Reading a nanobody interface with a redoxin protein

The starting design is a nanobody that sits against a redoxin domain-containing protein from Bacillota, meeting its helices and neighbouring loops mainly through CDR3. All structures and binding effects here come from computer prediction rather than experiment.

The target: MNKLPNLPIQIVGRDNVSNLYDLLGSRPLVLALHRFFGCTLSQYELGNLIREYRSLENPGFDLVVGVQSYPAYIRSLQDRFDGVPVICDVEGELYKALGLGSAADREELGRNPIVAETVAKAKEAGLVHGEDSGNPLQYPGLFVIAPDGEIRYAFRADAPAGLPSLADAAREAGLR

The starting binder, our first template: EVQLVESGGGLVQAGGSLRLSCVASGIRISQDALAWYRQPPGNERDWVATIILDKTKYADSVKGRFTVSRDNAKNTLYLQMNSLEPEDTATYYCYDLDFQIWGQGTLVTVSS

Modelled complex:
């Protein structure tokens, strides 16, 4: 698929957004989709992306993140996102539309060593498991979207962690 | 080197009680989300109970009879099972939802 699908979405941290294309503006959009936010893998990796984003002076792109969590839960944690809007997609419709994968079962989910490595780092950072929701087997992804909706870079994980950095994603997408 | 080891299973008469233990090594489980699952003979693995910090949830089939708890000093998860029924016969597994690892299982057989 070469173009971002236009789907209805729920979002926290941005007003007057009904559909995914309402997020497109004059700059490329980085869209990082993770598991439910109660998962410490999601908290850790999205937290890293958000901190990286806020450390950049004039990054040349916008950042939006997505989780399989309910809006009320995300509103209760809005400080964690430092002004980055959050798509709330408990049913995973955007994930399916963008072709993100899942583990076959919970045994497969934990086999990749990146899981234990990432959980250990999340615990060192003081992160604690929160509210369960969505698909417990969901793998994350990260996309760079041009203003016209063209998908310029797509990373679809084959594990429940391992998103690239913004610097890596921007480079792969050909952004300056 | 991360392991979860269950114990406390065995043969018990209907109406009886057992306490299962799950001892963790290689990690500390004090703030982890932890769960019990069970696999009846010839069936799929079913969710039983979850504990996240001090909050617990239970499958409808075990509410009021089973209690999940943890002892952080002993790095151990427990399942207290009361008023056991033959339908509770299964291999019981502990699962760490953060590390996404299983224990080896402990067999509980409830005779009528």
């Amino acid at each position: 698929m070469n173009k971002l699908p236009n789907l209805p979405i729920q979002i926290v941290g941005r007003d007057n957004v009904s559909n995914l294309y309402d997020l497109l503006g004059s700059r490329p959009l980085v869209l990082a989709l993770h598991r439910f936010f109660g998962c410490t893998l999601s908290q850790y990796e999205l937290g890293n992306l958000i901190r990286e984003y806020r450390s950049l002076e004039n990054p040349g792109f916008d950042l939006v993140v997505g989780v399989q969590s309910y809006p009320a839960y995300i509103r209760s944690l809005q400080d964690r996102f430092d002004g980055v809007p959050v798509i709330c997609d408990v049913e995973g419709e955007l994930y399916k539309a963008l072709g993100l994968g899942s583990a076959a079962d919970r045994e497969e989910l934990g086999r990749n060593p990146i899981v234990a490595e990432t959980v250990a780092k999340a615990k060192e950072a003081g992160l604690v498991h929160g509210e369960d929701s969505g698909n417990p087997l969901q793998y994350p992804g990260l996309f760079v979207i041009a203003p016209d909706g063209e998908i310029r870079y797509a990373f679809r994980a084959d594990a429940p962690a391992g998103l690239p950095s913004l610097a890596d994603a921007a480079r792969e997408a050909g952004l300056r | 080197e991360v392991q979860l080891v269950e114990s406390g299973g065995g043969l018990v008469q209907a109406g009886g009680s057992l306490r299962l233990s799950c001892v963790a090594s290689g990690i500390r489980i004090s703030q982890d989300a932890l769960a019990w699952y069970r696999q009846p003979p010839g069936n799929e693995r079913d969710w039983v109970a979850t504990i996240i910090l001090d909050k617990t949830k239970y499958a409808d089939s075990v509410k009021g009879r089973f209690t999940v708890s943890r002892d952080n000093a002993k790095n151990t998860l427990y399942l207290q099972m009361n008023s056991l029924e033959p339908e509770d016969t299964a291999t019981y597994y502990c699962y760490d939802l953060d590390f996404q690892i299983w224990g080896q299982g402990t067999l509980v057989t409830v005779s009528s």

Numbering runs sequentially along each chain, not by an antibody scheme. In the binder's CDR1, Arg28 makes a backbone hydrogen bond and Asp32 a salt bridge with target Lys123. Binder Ala33, Ile52 (CDR2) and Leu97 (CDR3) gather around target His129, and binder Leu53 touches target Val128. Elsewhere in CDR3, Tyr95 lies against target Arg106, Asp98 hydrogen bonds to target Thr40 and His129, and Phe99 and Gln100 face the target's helices. Framework Trp102 meets target Arg106 and Glu107.

We begin with phenylalanine 99 to leucine and glutamine 100 to phenylalanine, and the mutant is predicted to bind more tightly than the template. Gln100 touches only target Leu109, whereas the new ring also reaches Leu41, Gly110, Val115 and Pro160. Leu99 keeps target Ala116 and Val119 but gives up Lys123, and binder Asp98 loses its bond to Thr40. Covering this nonpolar patch plausibly outweighs the losses, although the mutations are not tested separately. This mutant becomes the template.

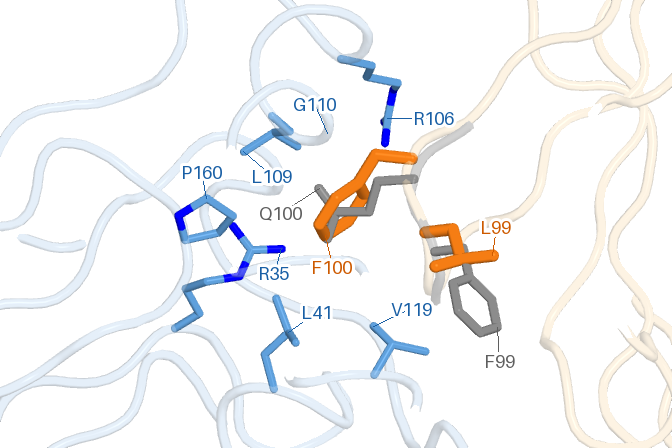
Phenylalanine 99 to leucine and glutamine 100 to phenylalanine near target Leu41, Leu109 and Val119, with old side chains gray, new ones orange and target residues blue. Only one of the repeated predictions is pictured each time, with dashes for its possible hydrogen bonds; some don't hold up in repeat predictions, and the text doesn't count them.

If we change arginine 28 to proline, tyrosine 95 to valine and phenylalanine 100 to tyrosine, predicted binding is much poorer. Pro28 loses the backbone bond to target Lys123, and the short Val95 leaves target Arg106. Tyr100 hydrogen bonds to target Arg35 but retains only Leu109 from the patch. Binder Leu97 and Trp102 also lose contacts, so the damage is widespread and hard to assign. The template stays.

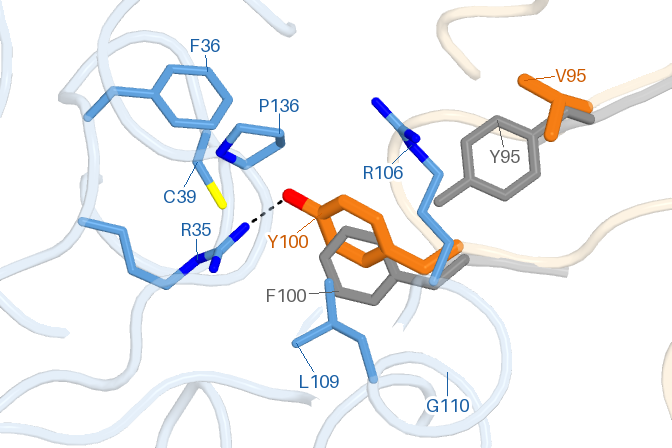
Phenylalanine 100 to tyrosine and tyrosine 95 to valine, with target Arg35, Arg106 and Leu109.

After isoleucine 52 to phenylalanine and phenylalanine 100 to isoleucine, predicted binding is far worse than the template's. No reliable placement emerges, so there are no new contacts to read. A ring may crowd target His129, or branched isoleucine may cover the patch poorly.

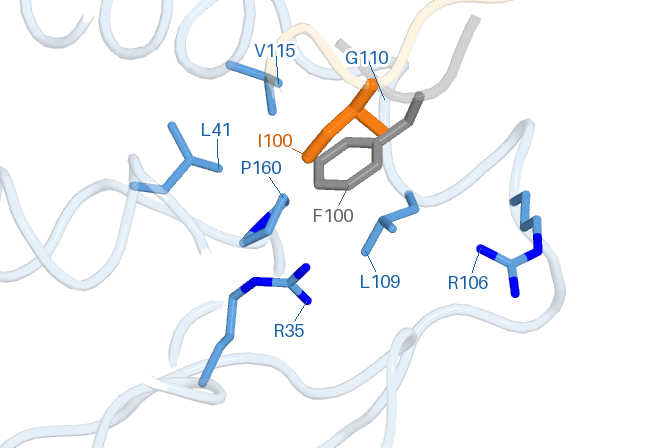
Phenylalanine 100 to isoleucine, with target Leu41, Leu109 and Val115.

Aspartate 32 to glutamine with tyrosine 95 to aspartate is predicted to be roughly neutral for affinity. One salt bridge replaces another: Gln32 only grazes target Lys123, while Asp95 pairs with the positive target Arg106. Binder Gln31 picks up Lys123 and Asp98 regains Thr40, but Leu97, Phe100 and Trp102 each shed a contact. Gains and losses appear to cancel, and we keep the template.

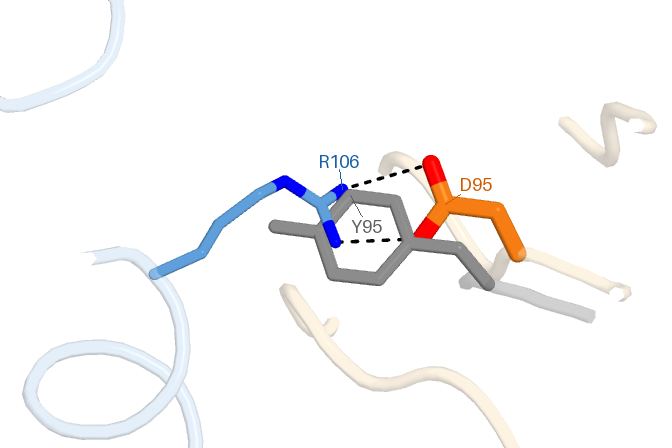
Tyrosine 95 to aspartate beside target Arg106.

The mutant with isoleucine 52 to glycine and tyrosine 95 to tryptophan, modelled with the target, seems a much weaker binder. Trp95 lies against target Arg106 as tyrosine does, but glycine has no side chain to offer target His129. That gap is the visible loss, though the larger ring may also cost something.

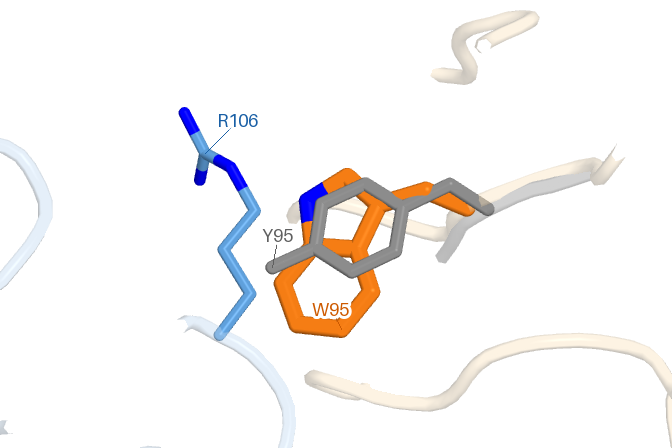
Tyrosine 95 to tryptophan beside target Arg106.

Next come isoleucine 52 to leucine, leucine 53 to methionine and phenylalanine 100 to tyrosine, and the result is a tighter predicted binder. Leu52 preserves the contact with target His129, while Met53 lets go of Val128. Tyr100 hydrogen bonds to target Arg35 and this time covers Leu41, Leu109, Gly110, Val115 and Val119, though not Pro160. Binder Asp98 settles against His129, and Leu99 leaves Val119. Tyrosine plausibly helps by adding a polar anchor to a well-seated ring, but its earlier appearance shows that context matters. All three mutations enter the template.

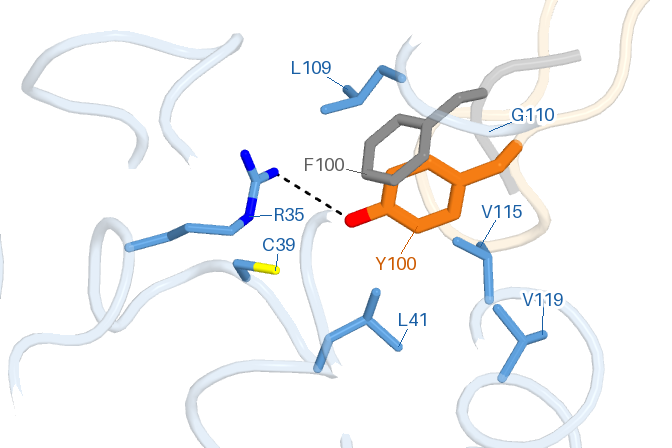
Phenylalanine 100 to tyrosine, with target Arg35, Leu41, Leu109 and Val119.

If aspartate 98 to isoleucine and tyrosine 100 to isoleucine are made, binding is expected to be far poorer. The complex cannot be modelled with confidence. Isoleucine can supply neither the side-chain hydrogen bond to target His129 nor the one to target Arg35, which may explain the drop.

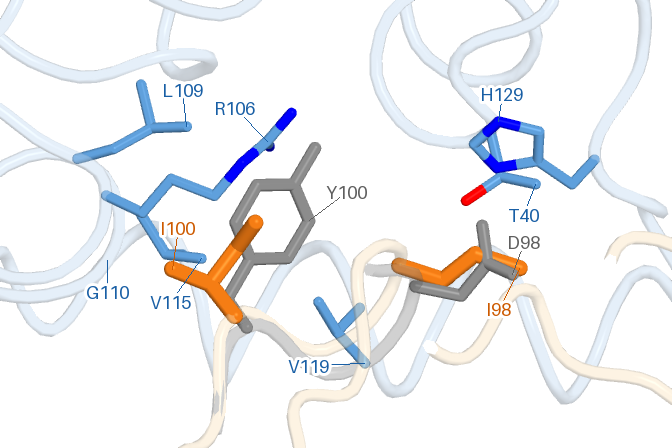
Tyrosine 100 to isoleucine and aspartate 98 to isoleucine, overlaid on the template's pose, with target Thr40, Leu109 and His129.

Following leucine 52 to arginine and tyrosine 100 to phenylalanine, computed binding falls well below the template's. Arg52 looks productive, keeping target His129, hydrogen bonding to it and forming a salt bridge with target Asp132. Phe100 holds most of the patch but loses Arg35 and Gly110. The missing hydroxyl or the cost of burying a charge could be responsible. Evidently, new polar contacts do not guarantee a better prediction.

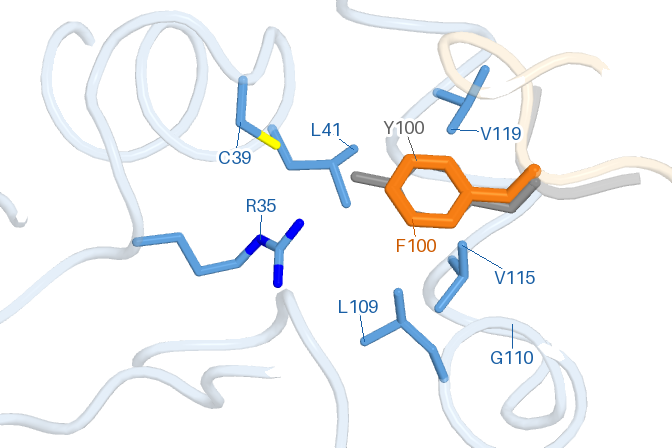
Tyrosine 100 to phenylalanine, with target Arg35, Leu41 and Leu109.

Together, tyrosine 95 to phenylalanine, aspartate 98 to valine and tyrosine 100 to histidine are predicted to reduce affinity sharply. The binder's position is uncertain. Valine removes the carboxylate facing target His129, and histidine offers the nonpolar patch a smaller, more polar ring, so there are several suspects.

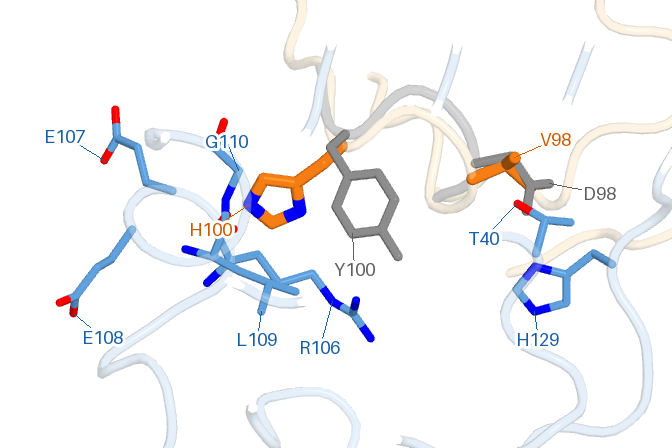
Tyrosine 100 to histidine and aspartate 98 to valine, superimposed on the template's pose, with target Thr40, Leu109 and His129.

With arginine 28 to lysine and tyrosine 95 to phenylalanine, the modelled binder appears much weaker. Locally little changes: residue 28 skims target Lys123 before and after, and Phe95 still meets target Arg106. However, the binder's framework Tyr37 loses a hydrogen bond to Arg106, and Tyr100 slips off target Leu41 and Gly110. Binder Leu99 gains Val119 and Trp102 a bond to Glu107, apparently without compensating. Even conservative mutations can shift contacts elsewhere.

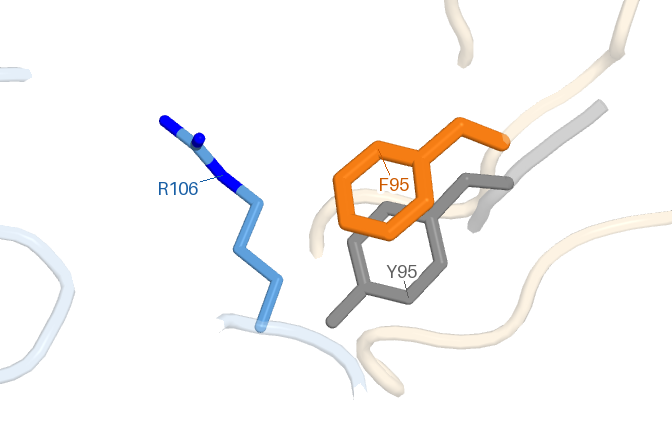
Tyrosine 95 to phenylalanine beside target Arg106.

Now we evaluate isoleucine 27 to leucine, leucine 52 to serine and tyrosine 100 to threonine, which give a far looser predicted binder. Leu27 loosens the contact with target Lys123, and Ser52 trades target His129 for a hydrogen bond to the Gly130 backbone. Thr100 reaches only target Leu109 and Gly110. Binder Gln31 adds bonds to the backbone of target Lys123 and Leu127, but these seem a poor exchange for the lost nonpolar surface.

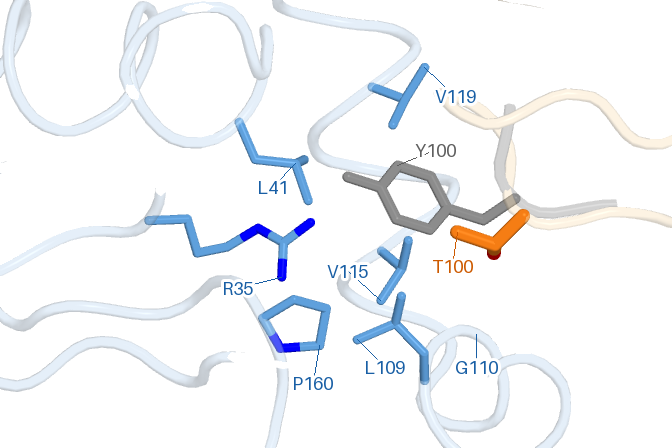
Tyrosine 100 to threonine, with target Arg35, Leu109 and Gly110.

If we introduce glutamine 31 to asparagine, tyrosine 95 to tryptophan and tyrosine 100 to glutamine, predicted binding is much poorer. There is no dependable model of the complex. The mutations shorten the side chain at target Val128, enlarge the one at Arg106 and restore the glutamine that covers so little of the patch in the starting design.

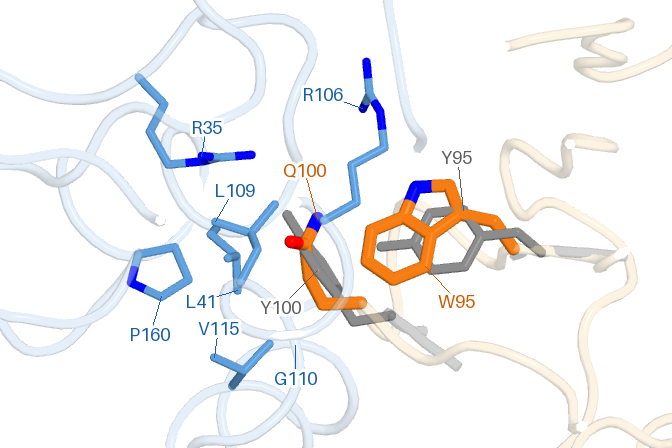
Tyrosine 100 to glutamine and tyrosine 95 to tryptophan, with target Arg35, Arg106 and Leu109.

Binding after leucine 97 to tryptophan and tyrosine 100 to methionine is computed to be far worse, with no settled pose. The template's Leu97 touches both target Arg106 and His129, where tryptophan may be too bulky. Methionine is hydrophobic but lacks tyrosine's flat face and hydroxyl.

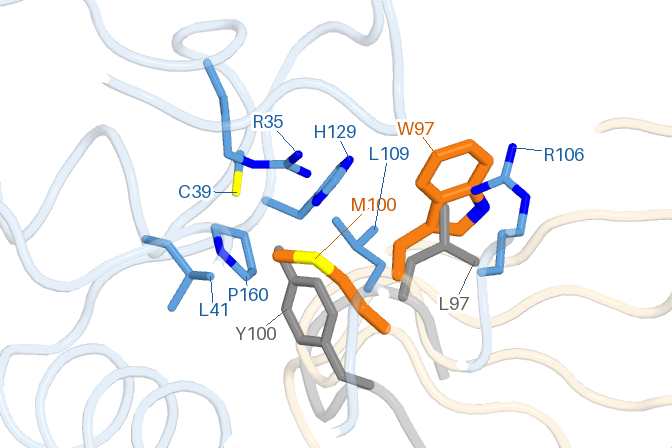
Tyrosine 100 to methionine and leucine 97 to tryptophan, with target Arg35, Arg106 and His129.

For isoleucine 27 to aspartate and tyrosine 100 to proline, the prediction is a large loss of affinity. Aspartate might in principle pair with target Lys123, but no trustworthy pose is found. Proline probably cannot span the patch and may distort CDR3.

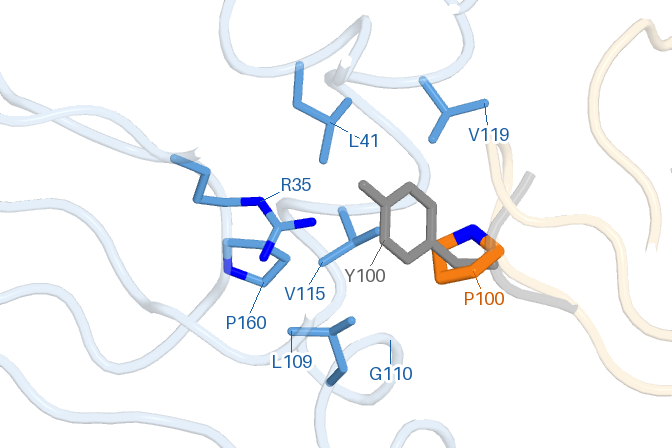
Tyrosine 100 to proline, placed on the template's pose, with target Arg35, Leu41 and Leu109.

Modelled with tyrosine 95 to tryptophan and leucine 99 to tyrosine, the binder seems much weaker. Tyr99 adds target Ala116 and Val119 to its Lys123 contact, and Trp95 stays on target Arg106. Yet binder Tyr37 loses its bond to Arg106, and Tyr100 loses target Gly110 and Val119. The bulkier residues may be displacing more valuable neighbours.

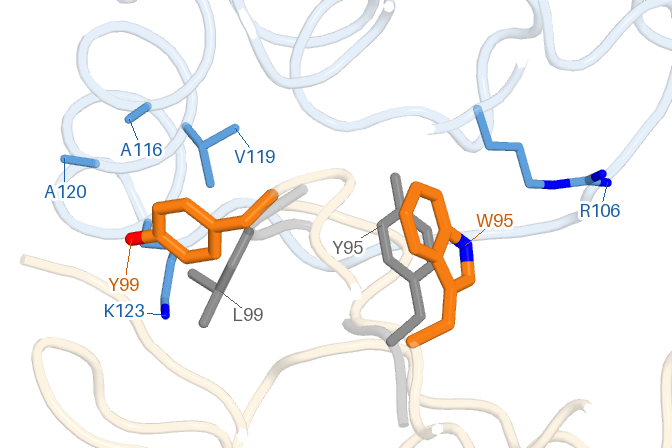
Leucine 99 to tyrosine and tyrosine 95 to tryptophan, with target Arg106, Val119 and Lys123.

Here the mutations are aspartate 32 to asparagine, tyrosine 95 to valine and aspartate 98 to tyrosine, and the binder is predicted to be far looser. Its placement is unresolved. It gives up the charge paired with target Lys123, the ring against Arg106 and the carboxylate at His129 all at once, so no single cause can be identified.

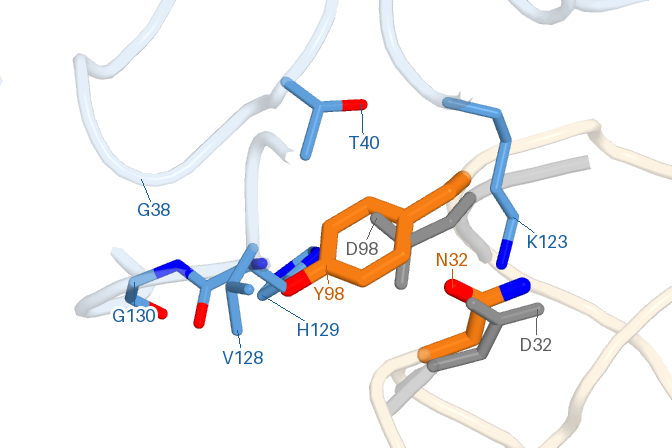
Aspartate 98 to tyrosine and aspartate 32 to asparagine, set on the template's pose, with target Thr40, Lys123 and His129.

The best design overall is the template carrying Leu52, Met53, Leu99 and Tyr100. Its interface is modelled confidently, and it is predicted to bind far better than the starting design.

Its sequence: EVQLVESGGGLVQAGGSLRLSCVASGIRISQDALAWYRQPPGNERDWVATILMDKTKYADSVKGRFTVSRDNAKNTLYLQMNSLEPEDTATYYCYDLDLYIWGQGTLVTVSS

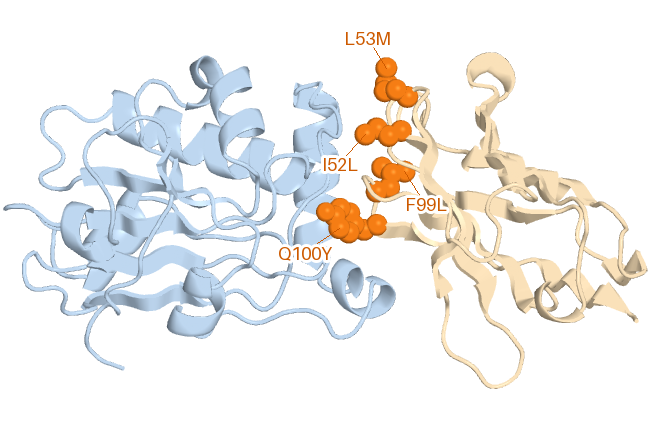
The final complex, with the target pale blue, the binder pale orange and side chains that differ from the start as orange spheres.

What does this target want? The predictions favor an aromatic ring at binder position 100, preferably tyrosine, covering target Leu41, Leu109, Gly110, Val115 and Val119 while hydrogen bonding to Arg35. Around target His129, they favor medium aliphatic side chains at binder positions 52 and 97 and aspartate at 98. Target Arg106 is served by binder Tyr95 and Tyr37, though aspartate at 95 is tolerated in one combination. Target Lys123 is held by binder Asp32, flanked by Ile27 and Leu99.

The predictions argue against nonaromatic residues or histidine at 100, tiny, aromatic or charged residues at 52, loss of Asp98, and extra bulk at 95, 97 or 99. Because every mutant combines mutations, these are patterns rather than isolated effects, but they consistently favor keeping the ring at 100 well seated over collecting new contacts around it.